Researcher: The site on YjbR, a protein from Acidobacteriaceae, mixes exposed hydrophobic side chains with glycine-rich stretches and basic residues. How does a helical minibinder cover the greasy parts while accommodating the charges?

The target sequence is: MTNTEAIERFRRIALGLPGAAEGSHAGAADFRVNDRIFVTLAYAARNQGTLKLTLKQQADFLAERSDIFEAVHGGWGRMGMTLIRLDADEDILSGAITTAYRNVVSKAATKRRAAKK

The starting binder is: MKKYVKRFKKFLKKAKKLNKKEFMEAMDDFYDELLDEMYRDARKEYKRLKKKGFSPEEIKKKMDKFFEKRMRLVDKIFDILLDKLEKR

Predicted structure:
Amino acid sequence: MTNTEAIERFRRIALGLPGAAEGSHAGAADFRVNDRIFVTLAYAARNQGTLKLTLKQQADFLAERSDIFEAVHGGWGRMGMTLIRLDADEDILSGAITTAYRNVVSKAATKRRAAKK
Amino acid sequence: MKKYVKRFKKFLKKAKKLNKKEFMEAMDDFYDELLDEMYRDARKEYKRLKKKGFSPEEIKKKMDKFFEKRMRLVDKIFDILLDKLEKR
Repeated sequence: MTNTEAIERFRRIALGLPGAAEGSHAGAADFRVNDRIFVTLAYAARNQGTLKLTLKQQADFLAERSDIFEAVHGGWGRMGMTLIRLDADEDILSGAITTAYRNVVSKAATKRRAAKK
Repeated sequence: MKKYVKRFKKFLKKAKKLNKKEFMEAMDDFYDELLDEMYRDARKEYKRLKKKGFSPEEIKKKMDKFFEKRMRLVDKIFDILLDKLEKR
């Protein structure tokens, strides 16, 4: 699979999720739901996508497939920002993207509840 | 860049009395807020540079620098916050 094909697959999976929209930052694609980013292609030139994960999710993915997942270096990675190889098996890629998506959707619902209190 | 430092100081004041679990939850929200704001700022800067007529190569270089500066500052903020979390 070429890097271009892998990038397009990532795009397709991200945009297939309900309410997902594509944006850009610094010339790289980002993907949003409720106007909040869940995944990006900022590292696409390195054959990697970025995922916004919880620390537990990151730890679990790294423990299972350290050949596919990598924590972003520094404080961002320590907060759950995670890299995934774009050429990963489609089931793994789709599952990881969906996980990041659900984090954003779930957090928006929790935040609206807290604000009402 | 000053707005990220202001947000950090405001967070520290707000988080002063939080227990470890509450601090982690607030820090996670703060991370999300800073990430979203940084990407919005980058989109605005990209549009500004395009309107000024810079070449694609010049825009890429300027945006890399713009983003790197902000990434480094936020990175340092979260290293500090993670250390404070561990001490609670």

Modeller: Every structure and outcome here is a computed prediction, with no assay behind it. Initially, binder helices 2 and 3 flank target W76 and M79, while their acidic residues pair with target R36, K52, R78 and K107. Each step edits the best design so far and is judged against it; only improvements carry forward.

Researcher: What happens with D28V and A42V, both in helix 2?

Modeller: The pair is predicted to bind worse, with no reliable pose. D28 makes a salt bridge and a backbone hydrogen bond with target K107, while binder A42 has no steady partner. Valine cannot form that bridge and suits helices poorly, but either edit could be responsible.

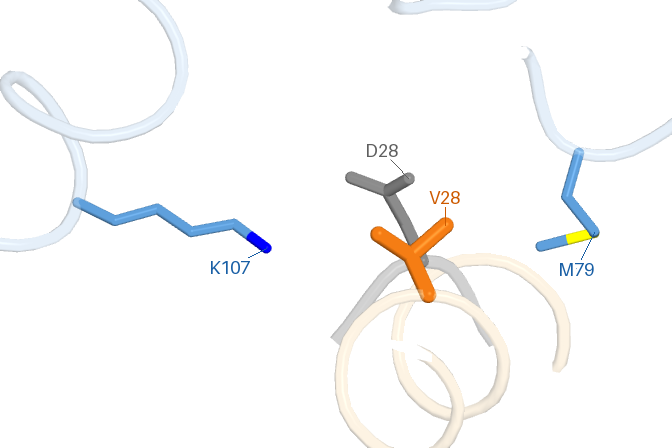
D28V near target M79 and K107, with the old side chain gray, the new one orange and target residues blue. Dashes in these pictures mark polar contacts in a single prediction; the description keeps to bonds found in a majority of the models.

Researcher: And Y46R, further along helix 2?

Modeller: By the model, it is less likely to bind. Binder Y46 has no steady target contact here, so the contacts do not explain why the placement becomes uncertain.

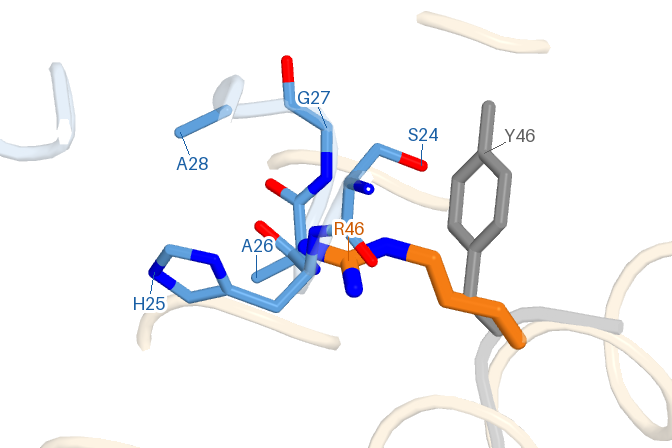
Y46R laid onto the earlier pose, beside target S24 to A28.

Researcher: What about F67T in helix 3?

Modeller: Predicted binding is about the same. F67 rests against target H25, whereas the smaller threonine finds no lasting partner. That ring contact seems dispensable in this design.

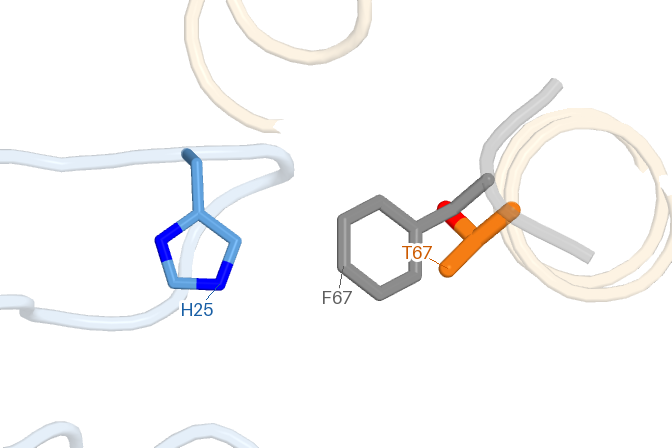
F67T beside target H25.

Researcher: What does Y39M do in helix 2?

Modeller: It is predicted to bind far better and becomes the best design so far. Tyrosine touches target H25, I37 and T40; methionine keeps I37 and T40 and trades H25 for A28 and D30. A flexible chain probably fits this surface better than a rigid ring. Elsewhere, binder Y46 reaches target G27, and binder D28 pairs with target K52.

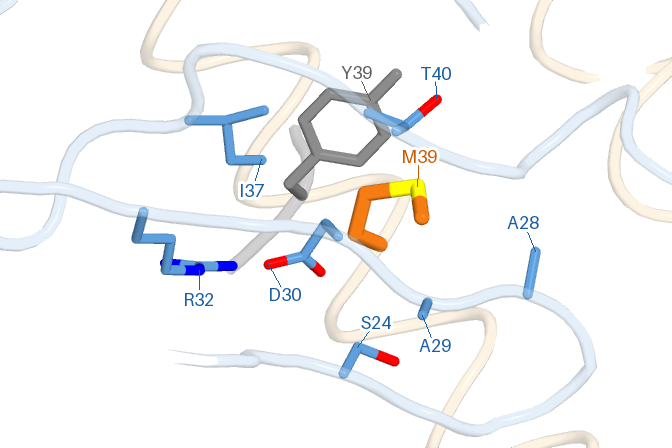
Y39M with target A28, D30, I37 and T40.

Researcher: How about D29K with R43L, in the same helix?

Modeller: This variant is far less likely to bind, by the model, and has no convincing pose. D29 pairs with target K107 and K111, and binder R43 lies against target S24. Putting lysine opposite lysines plausibly creates repulsion, though R43L may contribute.

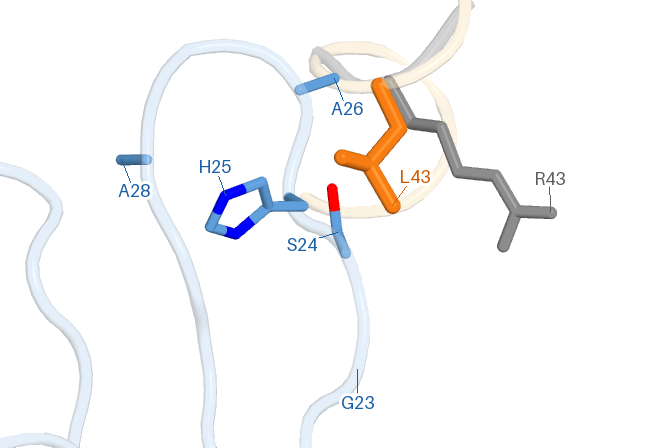
R43L laid onto the earlier pose, near target S24, H25 and A26.

Researcher: And D75M with F78Y, in helix 3?

Modeller: The model predicts far worse binding, without a dependable placement. D75 hydrogen-bonds to the backbone of target G75 and W76, and F78 covers target G75, W76 and M79. Methionine's length or tyrosine's hydroxyl might crowd this patch; the step cannot separate them.

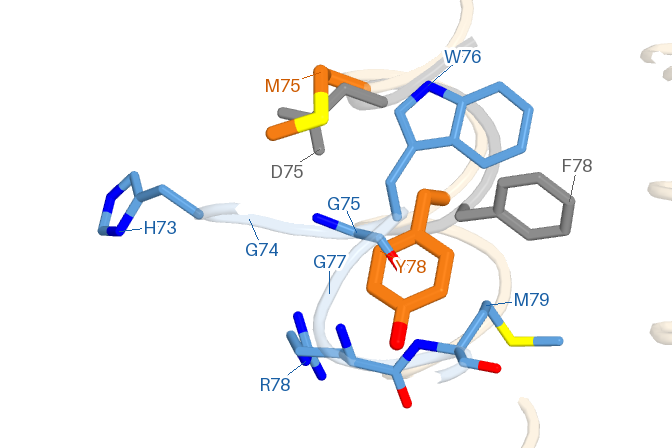
D75M and F78Y laid onto the earlier pose, along target H73 to M79.

Researcher: What about M27L in helix 2 with F78L in helix 3?

Modeller: Together they are predicted to bind better, and both carry forward. The partners stay the same: target M79 for L27, and target G75, W76 and M79 for L78. Binder L82 also reaches target G75, while binder D28 loses target K52. Leucine may fit more snugly, but neither edit earns the credit alone.

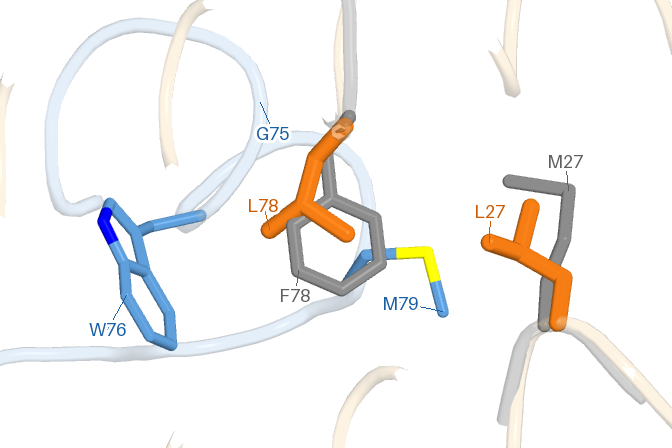
F78L and M27L around target G75, W76 and M79.

Researcher: How does L35F fare, midway along helix 2?

Modeller: It is less likely to bind, by the model. Both side chains touch target I37, K52, W76 and M81, but binder D29 loses its lysine partners and binder D36 switches from target R32 to R36. The larger ring may nudge the helix out of its preferred position.

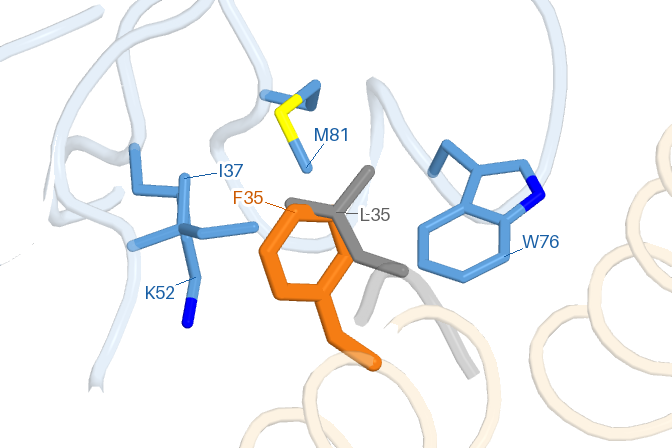
L35F among target I37, K52, W76 and M81.

Researcher: And F67H with L78Y, both in helix 3?

Modeller: Predicted binding is far worse, and the binder shifts. F67, by now against target A42 and Y43, becomes a histidine that only grazes target W76. Position 78 leaves target G75, W76 and M79 for R78, and binder Y31 loses target W76. Both variants with tyrosine at 78 fare badly, suggesting a poor fit, although each includes another edit.

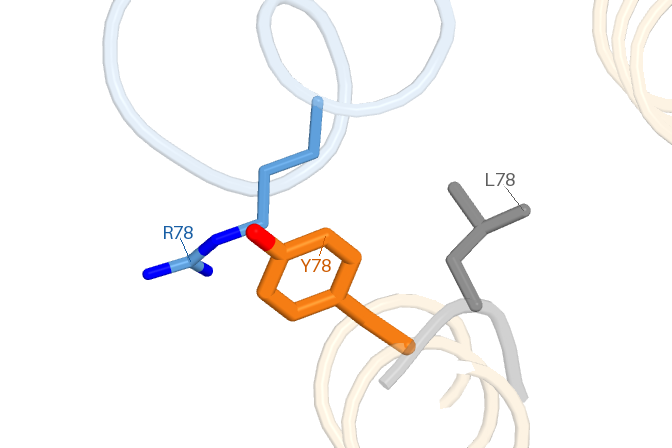
L78Y near target R78, with the old binder laid onto the new pose.

Researcher: What does M71L do in helix 3?

Modeller: The prediction hardly moves. Leucine keeps methionine's contacts with target Y43 and W76, including the backbone hydrogen bond to W76. Either hydrophobic side chain seems adequate.

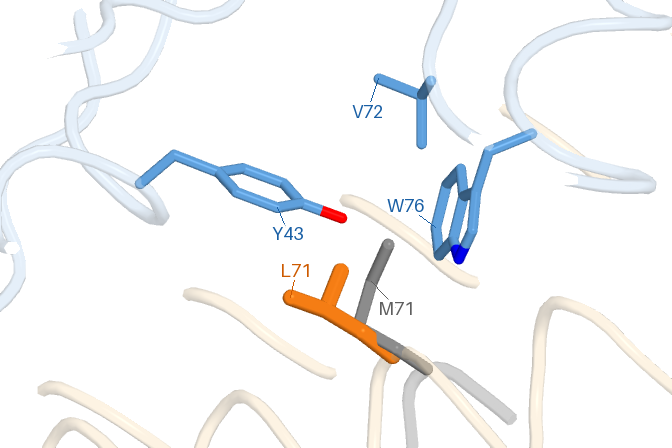
M71L with target Y43, V72 and W76.

Researcher: And L27G in helix 2?

Modeller: By the model, that is far less likely to bind, and no clear pose emerges. Glycine removes the side chain covering target M79 and may also loosen the helix. Methionine and leucine both supply the missing bulk.

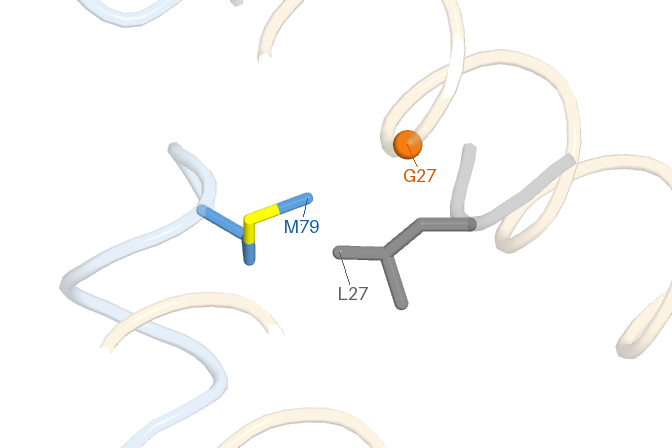
L27G beside target M79.

Researcher: What about D64L with D75G, in helix 3?

Modeller: This pair is predicted to bind better and joins the best design so far. D64 has no steady partner, whereas leucine meets target Y43, A45 and R46. D75 touches target G74 and hydrogen-bonds to the backbone of target G75; glycine bonds to that residue backbone to backbone. Binder K60 and E68 also reach target A45 and Y43, respectively. Wider hydrophobic coverage, a closer approach, or both could explain the gain.

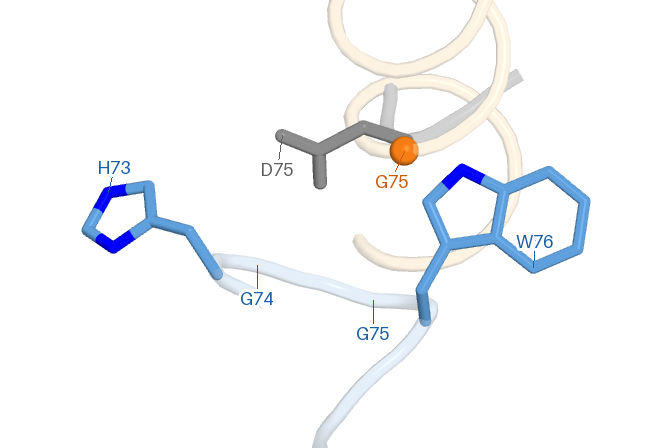
D75G beside target H73, G74, G75 and W76.

Researcher: How do V74T and L82I fare in that helix?

Modeller: Binding is predicted to be much the same. Threonine stays against target W76 and adds a hydrogen bond to it, while isoleucine keeps leucine's contacts with target G75, R78 and M79. The new bond may merely repay the cost of removing water from a hydroxyl.

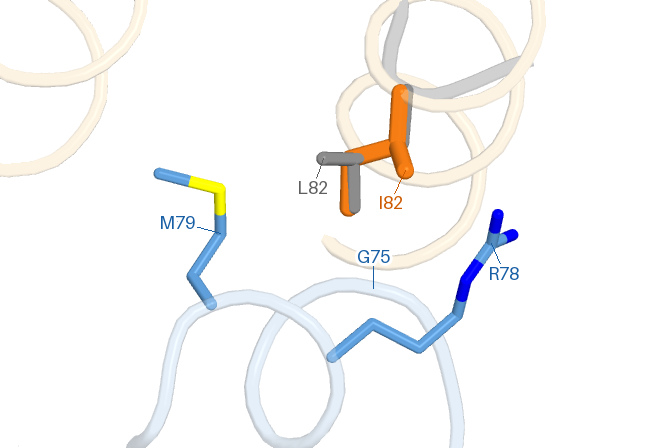
L82I with target G75, R78 and M79.

Researcher: And F30L with Y46R, in helix 2?

Modeller: The model sees no real change. Position 30 has no steady target contact with either residue. Y46 now lies on target A26 and G27, while arginine just brushes A26. Unlike in the starting design, arginine is tolerated, perhaps because the binder is better anchored elsewhere.

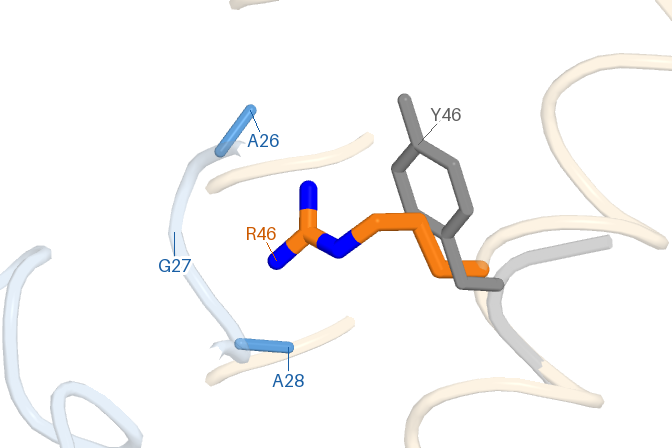
Y46R near target A26, G27 and A28.

Researcher: What if Y46R comes with V74T?

Modeller: It is about as likely to bind, by the model. Arginine again gives up most of tyrosine's contact with the target loop, and threonine again hydrogen-bonds to target W76. Neither change appears decisive.

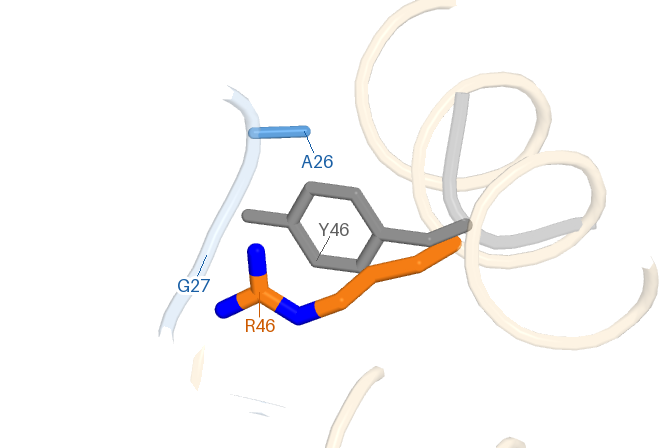
Y46R beside target A26 and G27.

Researcher: What about D28E in helix 2?

Modeller: Predicted binding holds steady. Glutamate preserves the salt bridge to target K107, suggesting that either length of acidic side chain reaches this flexible lysine.

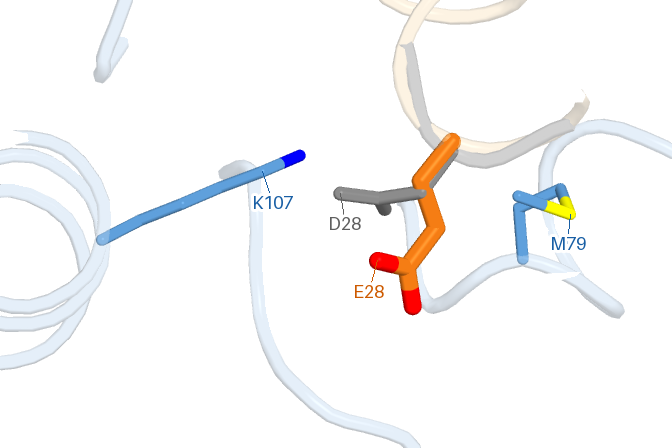
D28E near target M79 and K107.

Researcher: And Y31L in helix 2 with D79P in helix 3?

Modeller: They are predicted to bind far worse, leaving the pose unresolved. Y31 spans target W76, M79 and M81. D79 touches target G74, hydrogen-bonds to the backbone of target G75 and pairs with target R78. Proline removes that charge and may kink the helix, while leucine offers less surface than tyrosine. Either could matter.

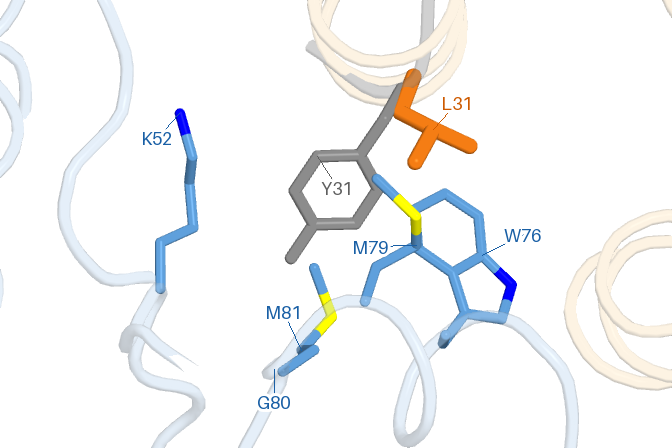
Y31L laid onto the earlier pose, near target K52, W76, M79 and M81.

Researcher: How about Y31V with D32P, neighbours in helix 2?

Modeller: The model rates them less likely to bind. Valine keeps target W76 and M79 but loses M81, as does binder L35. Proline gives up D32's salt bridges to target R36, K52 and K107, only skimming K52. Lost coverage, lost charge and helix strain are all plausible causes.

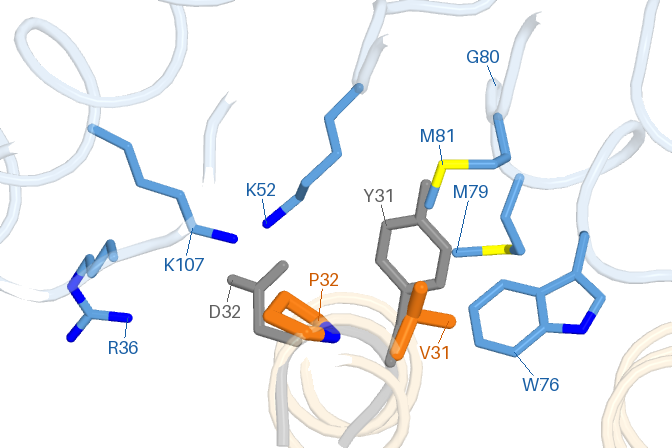
Y31V and D32P with target R36, K52, W76, M79, M81 and K107.

Researcher: And R43N, also in helix 2?

Modeller: Predicted binding is essentially unchanged. Arginine lies against target S24, whereas the shorter asparagine lightly brushes target S24 and A26. This edge contact seems to contribute little.

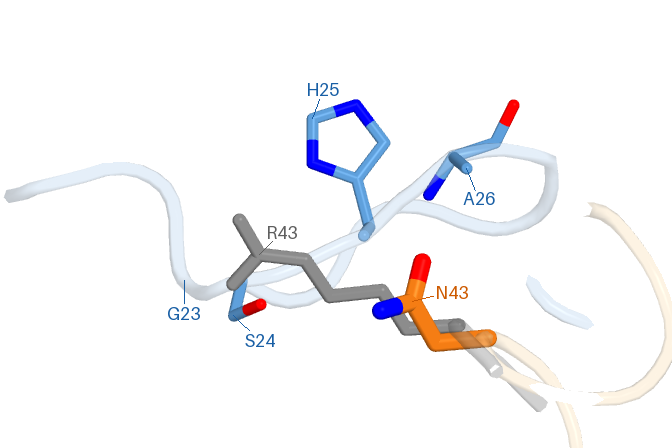
R43N beside target G23 to A26.

Researcher: Which design comes out best overall?

Modeller: The one carrying M27L, Y39M, D64L, D75G and F78L. It is predicted to bind far better than the start, with a confidently modelled interface.

Its sequence is: MKKYVKRFKKFLKKAKKLNKKEFMEALDDFYDELLDEMMRDARKEYKRLKKKGFSPEEIKKKMLKFFEKRMRLVGKILDILLDKLEKR

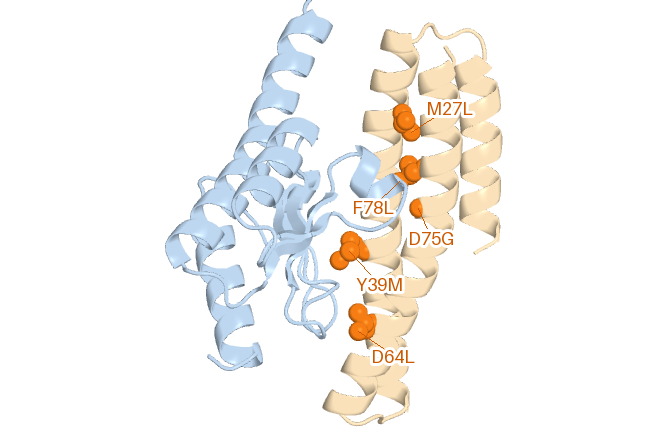
The final complex, with the target pale blue, the binder pale orange and side chains that differ from the start as orange spheres.

Researcher: So what does this target want from a binder?

Modeller: The predictions favor close-fitting hydrophobic cover around target W76, M79 and M81, supplied by binder L27, Y31, L35, M71 and L78. Flexible methionine at binder 39, against target I37 and T40, gives the clearest single gain. Leucine at 64 by target Y43 and glycine at 75 against the target backbone are favored as a pair.

Around that core, the predicted interface uses acids: binder 28, 29, 32 and 36 face target K107, K111, K52, R36 and R32, while binder 79, 83 and 86 face target R78. Binder 43 and 46 appear tolerant in the improved design, and 71, 74 and 82 accept conservative swaps.

The predictions disfavor glycine at 27 and phenylalanine at 35. Less certainly, since these come from paired edits, they argue against tyrosine at 78, methionine at 75, smaller side chains at 31, losing the acids at 28 and 29, and proline at 32 or 79.